The target is a glutaredoxin domain-containing protein from Pentapetalae.

Target sequence: MDLITSMVAERPVVIFSKSTCCLSHSMTTLIRSFGANPTIYELDEMTNGQPIESALLQMGCQPSVPAVFIGQKFIGGSKRVMSLHLRNELVPLLINARAIWI

Starting antibody Fv, with heavy and light chains each numbered sequentially: VH: EVKLQQSGAELVKPGASVKLSCTASGFSLTGYLTHWVKQRPGQGLEWIGRILMGTRYLKYDPKFQGKATITVDMYSNIAYLRLTSLTSEDTAVYYCGRGIKRDESSLWGAGTTVTVSS VL: DIELTQSPSSVPVTLGESVSISCRSSTSLLNSYGNTHLYWFLQRPGQSPQLLIYYVSDRLSGVSDRFSGSGSGTDFTLRISRVEAGDFGVYYCLQALNDLLTFGSGTKLEIK

The predicted pose of the binder on its target:
Amino acid sequence: MDLITSMVAERPVVIFSKSTCCLSHSMTTLIRSFGANPTIYELDEMTNGQPIESALLQMGCQPSVPAVFIGQKFIGGSKRVMSLHLRNELVPLLINARAIWI
Amino acid sequence: EVKLQQSGAELVKPGASVKLSCTASGFSLTGYLTHWVKQRPGQGLEWIGRILMGTRYLKYDPKFQGKATITVDMYSNIAYLRLTSLTSEDTAVYYCGRGIKRDESSLWGAGTTVTVSS
Amino acid sequence: DIELTQSPSSVPVTLGESVSISCRSSTSLLNSYGNTHLYWFLQRPGQSPQLLIYYVSDRLSGVSDRFSGSGSGTDFTLRISRVEAGDFGVYYCLQALNDLLTFGSGTKLEIK
Repeated sequence: MDLITSMVAERPVVIFSKSTCCLSHSMTTLIRSFGANPTIYELDEMTNGQPIESALLQMGCQPSVPAVFIGQKFIGGSKRVMSLHLRNELVPLLINARAIWI
Repeated sequence: EVKLQQSGAELVKPGASVKLSCTASGFSLTGYLTHWVKQRPGQGLEWIGRILMGTRYLKYDPKFQGKATITVDMYSNIAYLRLTSLTSEDTAVYYCGRGIKRDESSLWGAGTTVTVSS
Repeated sequence: DIELTQSPSSVPVTLGESVSISCRSSTSLLNSYGNTHLYWFLQRPGQSPQLLIYYVSDRLSGVSDRFSGSGSGTDFTLRISRVEAGDFGVYYCLQALNDLLTFGSGTKLEIK
């Protein structure tokens, strides 16, 4: 919990990912297409990736990646983010969090 | 050099429609918010709506629902504003403006004057 | 419906003077993320609007440090130090709470 909080602090968008996960890269591409610049943590390329993954699972993120944070708030995985996108609710979250500019 | 080039002045009759254009040059509109703003003669600025270019995300001020339609041609790098059922209250200058990103300057078109004459 | 009321509506200013312009919102502009989306525009005579200040107090690239934004909640101020000839025109605040944008009523800065 404290580890995740520190990793998302002062970052408008954070995506926890794995280099081998196509869904994680699809979420990154989607968020970037709105003009956002997400911070990406590739857990399989980090020495402390397993503690981070365990923390994500403990927060209820299943599968552990992709895990998307907007404005330091856990938004969800790919299903939740895509649902927000299809309802036109994702862009307002990005704007309100200063992840894309007016 | 980056700029937004707006289409020329329009003189139109009440009840007609008009389609205004805003063409970006020197940069791609993809990933920028594009805003449309109205200014009646001697009056302040009114926000009409915006589109996030490349995604078709659209938002209108409720006052312009049914009056204004924002569309895009991403291939030609153009944003459009269509105004329908024109009345004298639609006589105004219409501006397009690009949303900002960090370390960028403000970018707006020069405006298009629409005059609705009975 | 969020209303932004600016005061004064017009202010004559001598070159080199400092001036403050007020923008008041009918409701708090603080969003659920703890961010305030309040912006300041200048429209010089016969020109398009241009953005000067974003996020209450941040100056856009190329904007002089003579421009200073401040405020929170419902009350916001734009201060212009040592007014220059290029500063004359109409100043508008703009809010972007809840994905709807509203311009303020405008404040005209005129040469005295």

All structures and binding effects described here are predicted by a model, not measured in a laboratory.

## Trial 1

The swaps are heavy p.Gly99His (CDR-H3), light p.Thr36Gln (CDR-L1) and light p.Tyr55Ile (CDR-L2). Gly99 grazes target Ile102, Thr36 makes a backbone hydrogen bond to target Arg98, and Tyr55 lies against target Arg98 and Trp101. The variant ranks lower than the starting design, which remains the current lead. His99 reaches target Trp101 and Ile102, and Ile55 keeps both partners, but Gln36 disengages. Lost contacts, including some at target Phe34 and Val91, may outweigh the gains.

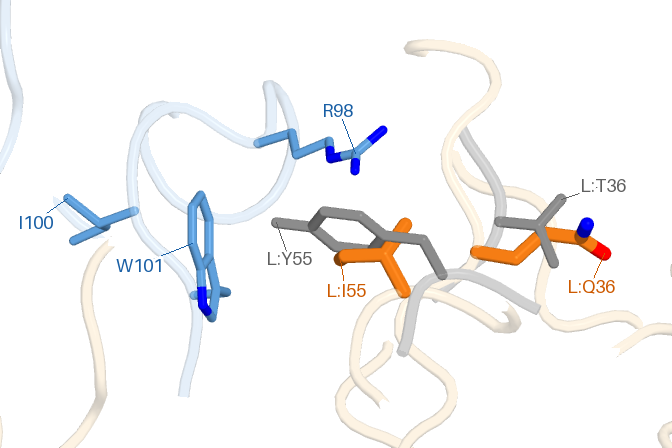
Light p.Tyr55Ile and p.Thr36Gln near target Arg98, Ile100 and Trp101, with old side chains gray, new ones orange and target residues blue. Here and below, any dashes link polar atoms that lie close in one sampled model; the description keeps to bonds found in a majority of the models.

## Trial 2

Heavy p.Gly31Ser changes a CDR-H1 residue that skims target Ser33, Phe34 and Gly35. Predicted binding is about level with the current lead. Ser31 stays peripheral, which probably leaves its hydroxyl little to do.

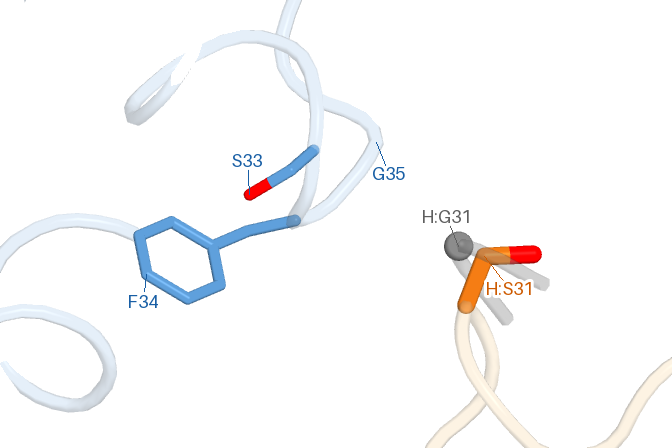
Heavy p.Gly31Ser beside target Ser33, Phe34 and Gly35.

## Trial 3

Heavy p.Gly99Asp accompanies light p.Asn31Asp and p.Tyr39Val. Gly99 and Tyr39 border target Ile102, while Asn31 hydrogen-bonds to the target's Asn96 backbone. This combination is predicted to bind far more weakly. No reliable pose emerges. Acidic groups may be unwelcome beside a hydrophobic residue or a backbone carbonyl.

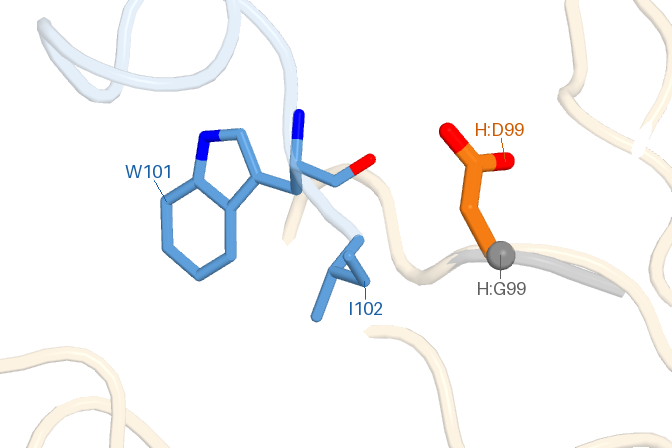
Heavy p.Gly99Asp, overlaid on the earlier pose, near target Trp101 and Ile102.

## Trial 4

Heavy p.Gly99Met, at the edge of target Ile102, joins light p.Asn35Leu and p.Tyr55Lys. Asn35 hydrogen-bonds to the target's Asn96 backbone and touches its Arg98, and Tyr55 contacts target Arg98 and Trp101. The design falls far behind in the prediction, and its placement is uncertain. Leucine's side chain cannot hydrogen-bond, and lysine may repel target Arg98, but neither effect is isolated.

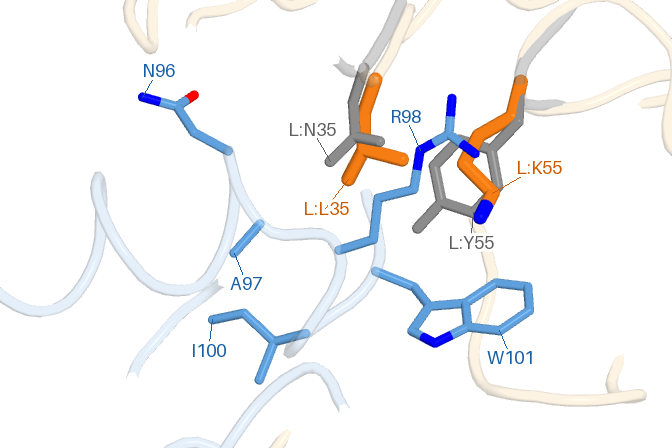
Light p.Tyr55Lys and p.Asn35Leu, overlaid on the earlier pose, near target Asn96, Arg98 and Trp101.

## Trial 5

The light chain takes p.Asn35Thr, p.Asp99Tyr and p.Leu101Trp. Asn35 engages target Asn96 and Arg98, while Asp99 and Leu101 in CDR-L3 touch target Pro92 and Ile102, respectively. The result ranks far lower, without a dependable pose. The large rings may crowd the interface, or threonine may fail to reach the target backbone.

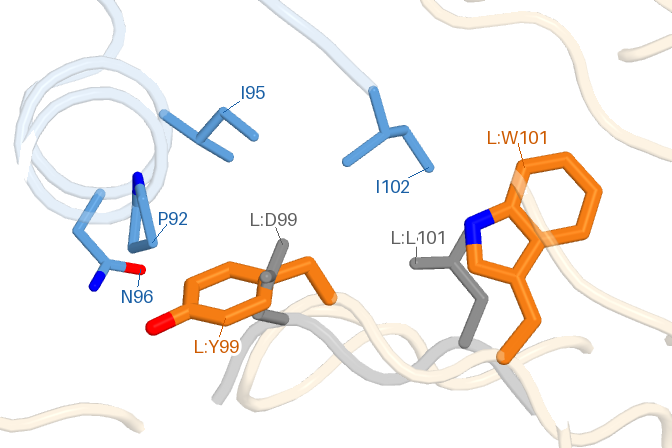
Light p.Asp99Tyr and p.Leu101Trp near target Pro92, Ile95, Asn96 and Ile102.

## Trial 6

Heavy p.Leu52Phe (CDR-H2) comes with light p.Tyr33Leu and p.Tyr55Met. On the target, Leu52 touches Phe34 and Val91, Tyr33 spans Gly71, Lys73, Leu93, Asn96 and Ala97, and Tyr55 meets Arg98 and Trp101. Weaker binding is predicted. Phe52 and Met55 retain their partners, whereas Leu33 loses target Gly71 and Leu93, suggesting that a ring covers this patch better.

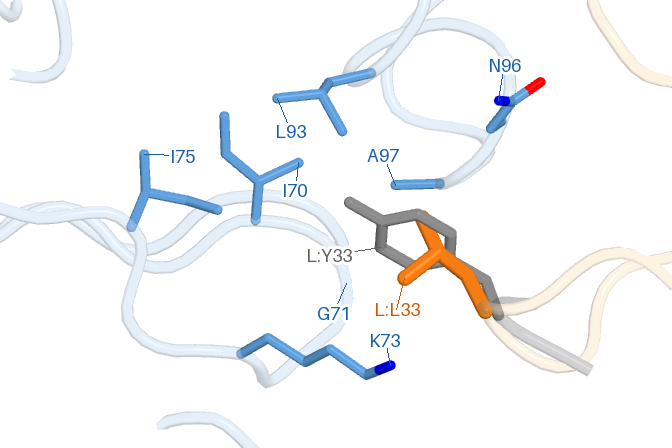
Light p.Tyr33Leu near target Gly71, Lys73, Leu93, Asn96 and Ala97.

## Trial 7

Light p.Tyr39Val shrinks a side chain resting on target Ile102. The ranking hardly moves, and the current lead stays. Valine still reaches that residue, so a small hydrophobic group seems sufficient. This swap alone does not explain trial 3.

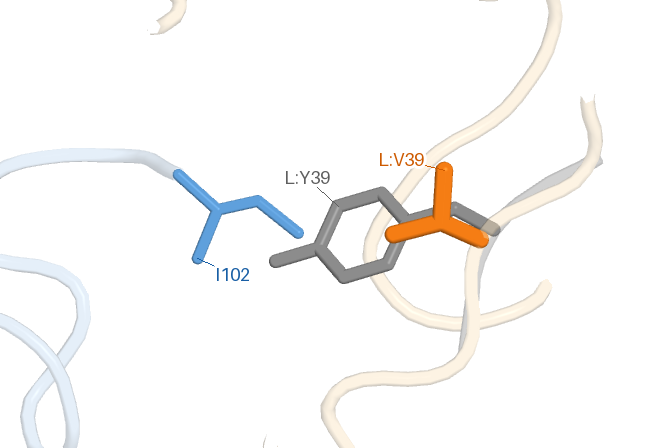
Light p.Tyr39Val beside target Ile102.

## Trial 8

Heavy p.Leu52His replaces the leucine against target Phe34 and Val91. It comes out behind in the prediction. His52 keeps target Phe34 and hydrogen-bonds to its backbone, but loses target Val91. The polar bond apparently does not repay the lost hydrophobic packing.

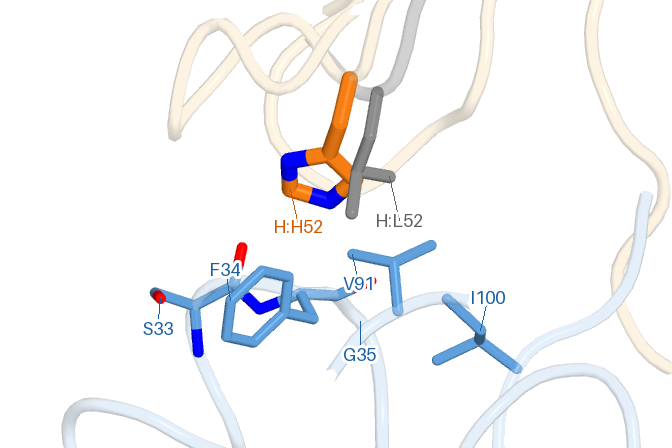
Heavy p.Leu52His near target Phe34 and Val91.

## Trial 9

Heavy p.Gly99Phe puts a ring where glycine only brushes target Ile102. The variant is predicted to bind far more tightly and becomes the current lead. Phe99 itself makes little contact, so direct packing does not explain the gain. Elsewhere, heavy Leu33 reaches target Ile95 and light Tyr33 hydrogen-bonds to the target's Ile70 backbone, while some contacts with target Ile102 disappear. The ring may help by shaping CDR-H3.

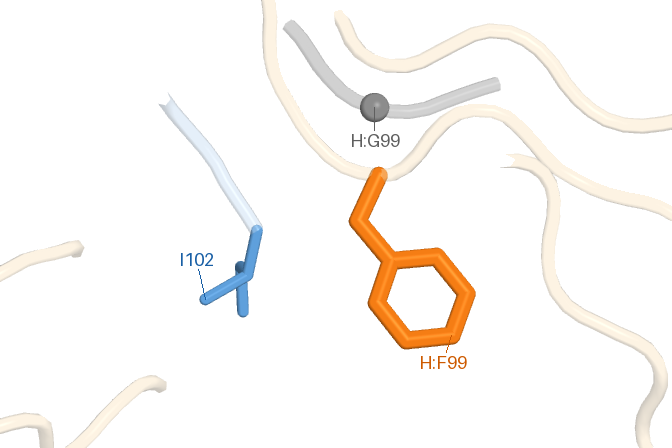
Heavy p.Gly99Phe beside target Ile102.

## Trial 10

Light p.Tyr55Trp enlarges the ring against target Arg98 and Trp101. It ranks about even with the current lead and is not kept. Tryptophan touches the same residues, so the extra surface seems to add little.

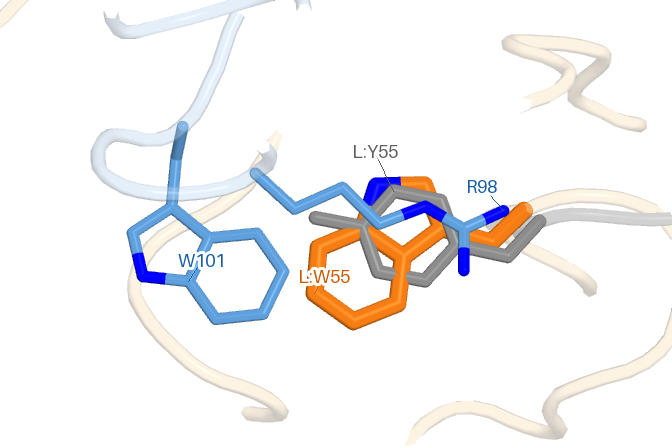
Light p.Tyr55Trp against target Arg98 and Trp101.

## Trial 11

Heavy p.Tyr57His (CDR-H2) is combined with light p.Asn35Gln and p.Leu94Phe. On the target, Tyr57 covers Phe34, His85, Asn88, Val91 and Pro92 and hydrogen-bonds to His85. Asn35 engages target Asn96 and Arg98, and Leu94 grazes target Ile102. The prediction puts this design far behind. His57 retains only target Asn88 and Val91, Gln35 loses target Arg98, and Phe94 presses on target Ile102. Thinner coverage or crowding could be responsible.

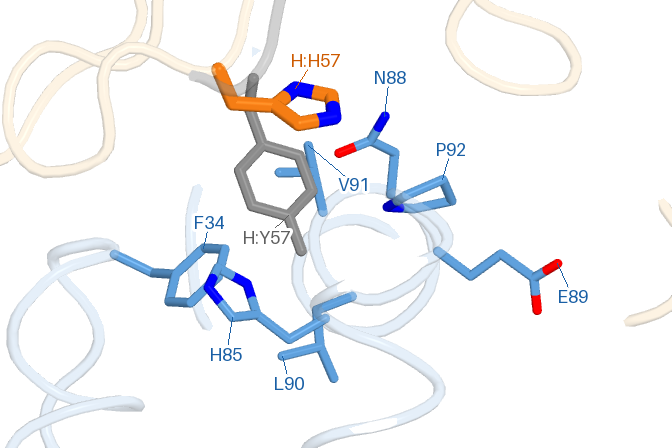
Heavy p.Tyr57His near target Phe34, His85, Asn88, Val91 and Pro92.

## Trial 12

Heavy p.Arg102Lys alters a CDR-H3 residue lying on target Trp101. Predicted binding is essentially unchanged, and the current lead stands. Lysine preserves the contact, probably because either long, positive side chain suits the indole ring.

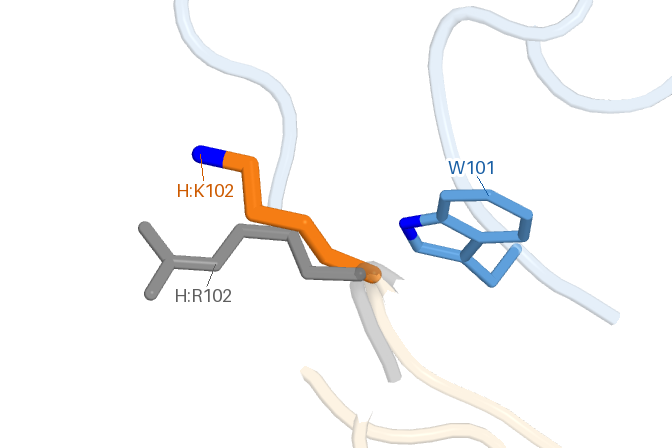
Heavy p.Arg102Lys beside target Trp101.

## Trial 13

Heavy p.Glu104Lys accompanies light p.Ser32Glu and p.Tyr33Phe. Glu104 in CDR-H3 has no stable target contact, and Ser32 makes a backbone hydrogen bond to target Lys73. Tyr33 hydrogen-bonds to the target's Ile70 backbone and covers its Ile70, Gly71, Lys73, Asn96 and Ala97. The design ranks higher, and all three swaps enter the current lead.

Lys104 takes over target Trp101 from heavy Arg102. Glu32 keeps the backbone bond and may complement target Lys73's charge. Phe33 gives up its hydrogen bond but adds target Leu93. The individual contributions cannot be separated.

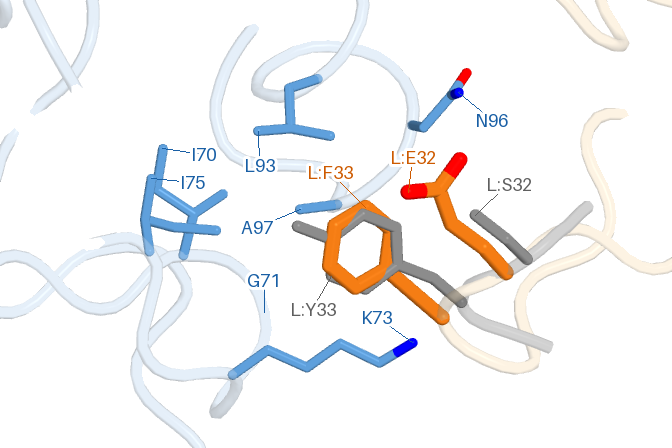
Light p.Tyr33Phe and p.Ser32Glu near target Ile70, Lys73, Leu93 and Asn96.

## Trial 14

The swaps are heavy p.Gly31Arg, heavy p.Gly54Ala and light p.His37Asp. Gly31 skims target Ser33 to Gly35, Gly54 has no lasting contact, and His37 touches target Ile95 and hydrogen-bonds to the target backbone there and at Asn96. The variant roughly ties with the current lead and is set aside. Arg31 makes no stable contact and Ala54 brushes target Ser33. Asp37 forms a salt bridge with target Arg98, perhaps offsetting the lost hydrogen bonds.

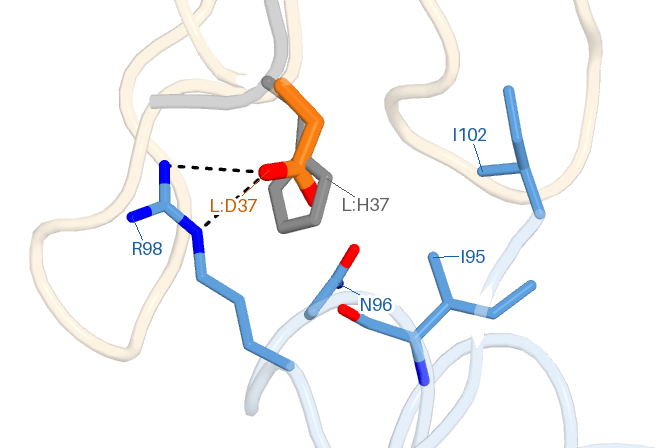
Light p.His37Asp near target Ile95, Asn96 and Arg98.

## Trial 15

Heavy p.Ile100Glu introduces charge at a CDR-H3 position touching target Trp101. It ranks about the same, leaving the current lead in place. Glu100 makes little contact, but heavy Phe99 and Lys101 now meet that tryptophan and may compensate.

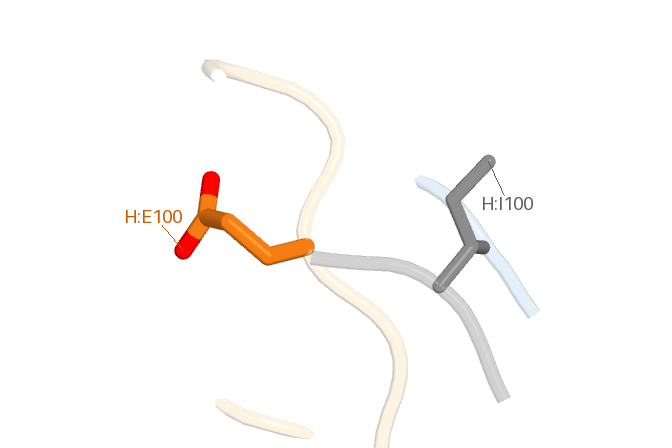
Heavy p.Ile100Glu, with the old binder overlaid on the new pose and no target residue close enough to draw.

## Trial 16

Heavy p.Ile100Ser shortens the same side chain against target Trp101. The prediction shows no clear difference, so isoleucine stays. Ser100 only grazes the ring, while heavy Phe99 reaches it and heavy Lys101 hydrogen-bonds to the target backbone at Arg98 and Ala99. The loop again seems to compensate.

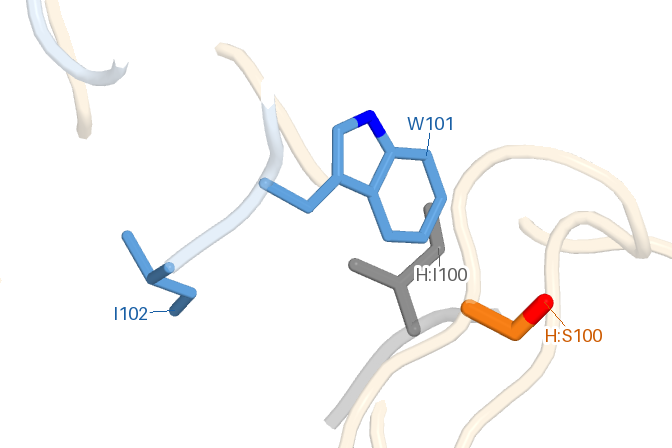
Heavy p.Ile100Ser near target Trp101 and Ile102.

## Trial 17

Heavy p.Tyr57Ser removes a ring that now rests on target Asn88, Val91 and Pro92. The design ranks alongside the current lead without replacing it. Ser57 has little contact, while light Asn98 gains hydrogen bonds to target Asn96. The ring appears dispensable here, so lost coverage at this position is a doubtful explanation for trial 11.

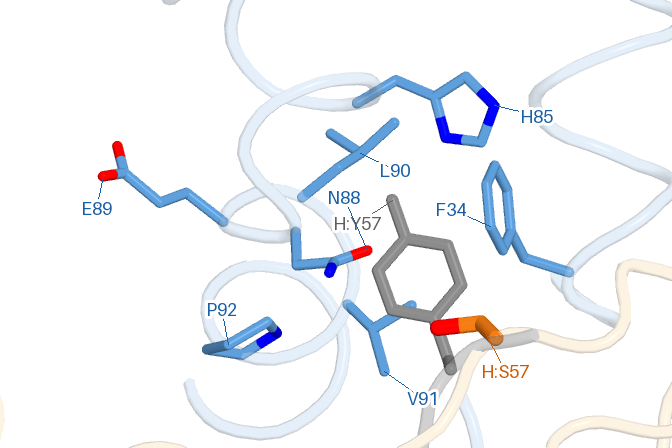
Heavy p.Tyr57Ser near target Asn88, Val91 and Pro92.

## Trial 18

Heavy p.Phe99Ile joins light p.Glu32Gln and p.Phe33Gln. Phe99 now rests on target Ile102, Glu32 has its backbone bond to target Lys73, and Phe33 spans the target patch around Ile70, Leu93 and Ala97. The variant is predicted to bind more weakly. Ile99 keeps its contact, but Gln32 loses the bond and Gln33 retains only target Asn96 and Ala97. Reduced CDR-L1 coverage is a plausible cause.

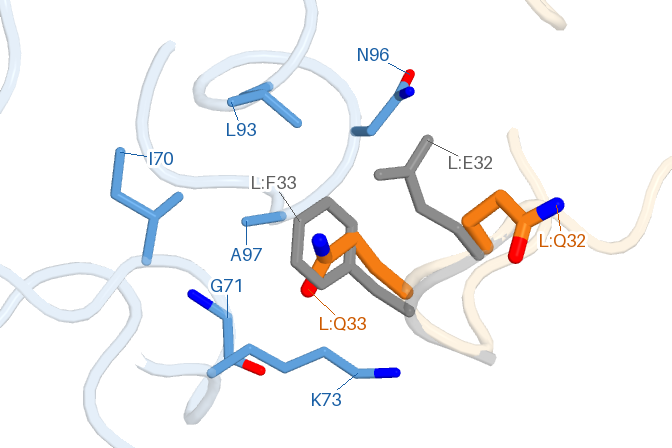
Light p.Phe33Gln and p.Glu32Gln near target Ile70, Lys73, Leu93 and Asn96.

## Best design and target preferences

The trial 13 design is best overall, carrying heavy p.Gly99Phe and p.Glu104Lys with light p.Ser32Glu and p.Tyr33Phe. It ranks far above the start, with a confidently predicted interface.

Final sequence: VH: EVKLQQSGAELVKPGASVKLSCTASGFSLTGYLTHWVKQRPGQGLEWIGRILMGTRYLKYDPKFQGKATITVDMYSNIAYLRLTSLTSEDTAVYYCGRFIKRDKSSLWGAGTTVTVSS VL: DIELTQSPSSVPVTLGESVSISCRSSTSLLNEFGNTHLYWFLQRPGQSPQLLIYYVSDRLSGVSDRFSGSGSGTDFTLRISRVEAGDFGVYYCLQALNDLLTFGSGTKLEIK

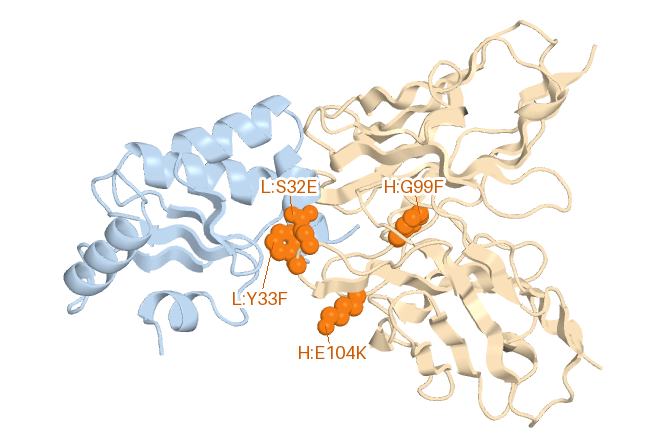
The final complex, with the target pale blue, the binder pale orange and side chains changed from the start as orange spheres.

The predictions favor phenylalanine at heavy 99, beside target Ile102, the only swap that improves the ranking alone. They also favor a ring at light 33 over the target's Ile70, Leu93 and Ala97 patch, and leucine over histidine at heavy 52, against target Phe34 and Val91. Light Glu32 near target Lys73 and heavy Lys104 on target Trp101 are supported only as part of a combination.

Light Asn31 and Asn35 hydrogen-bond to the target's Asn96 backbone, and tyrosine or tryptophan at light 55 suits target Arg98 and Trp101. Heavy 31, 57 and 100 and light 39 tolerate the single swaps tried. The predictions discourage non-aromatic residues at light 33 or 55, replacing either asparagine, and added bulk in CDR-L3, although each of these warnings rests on combined swaps.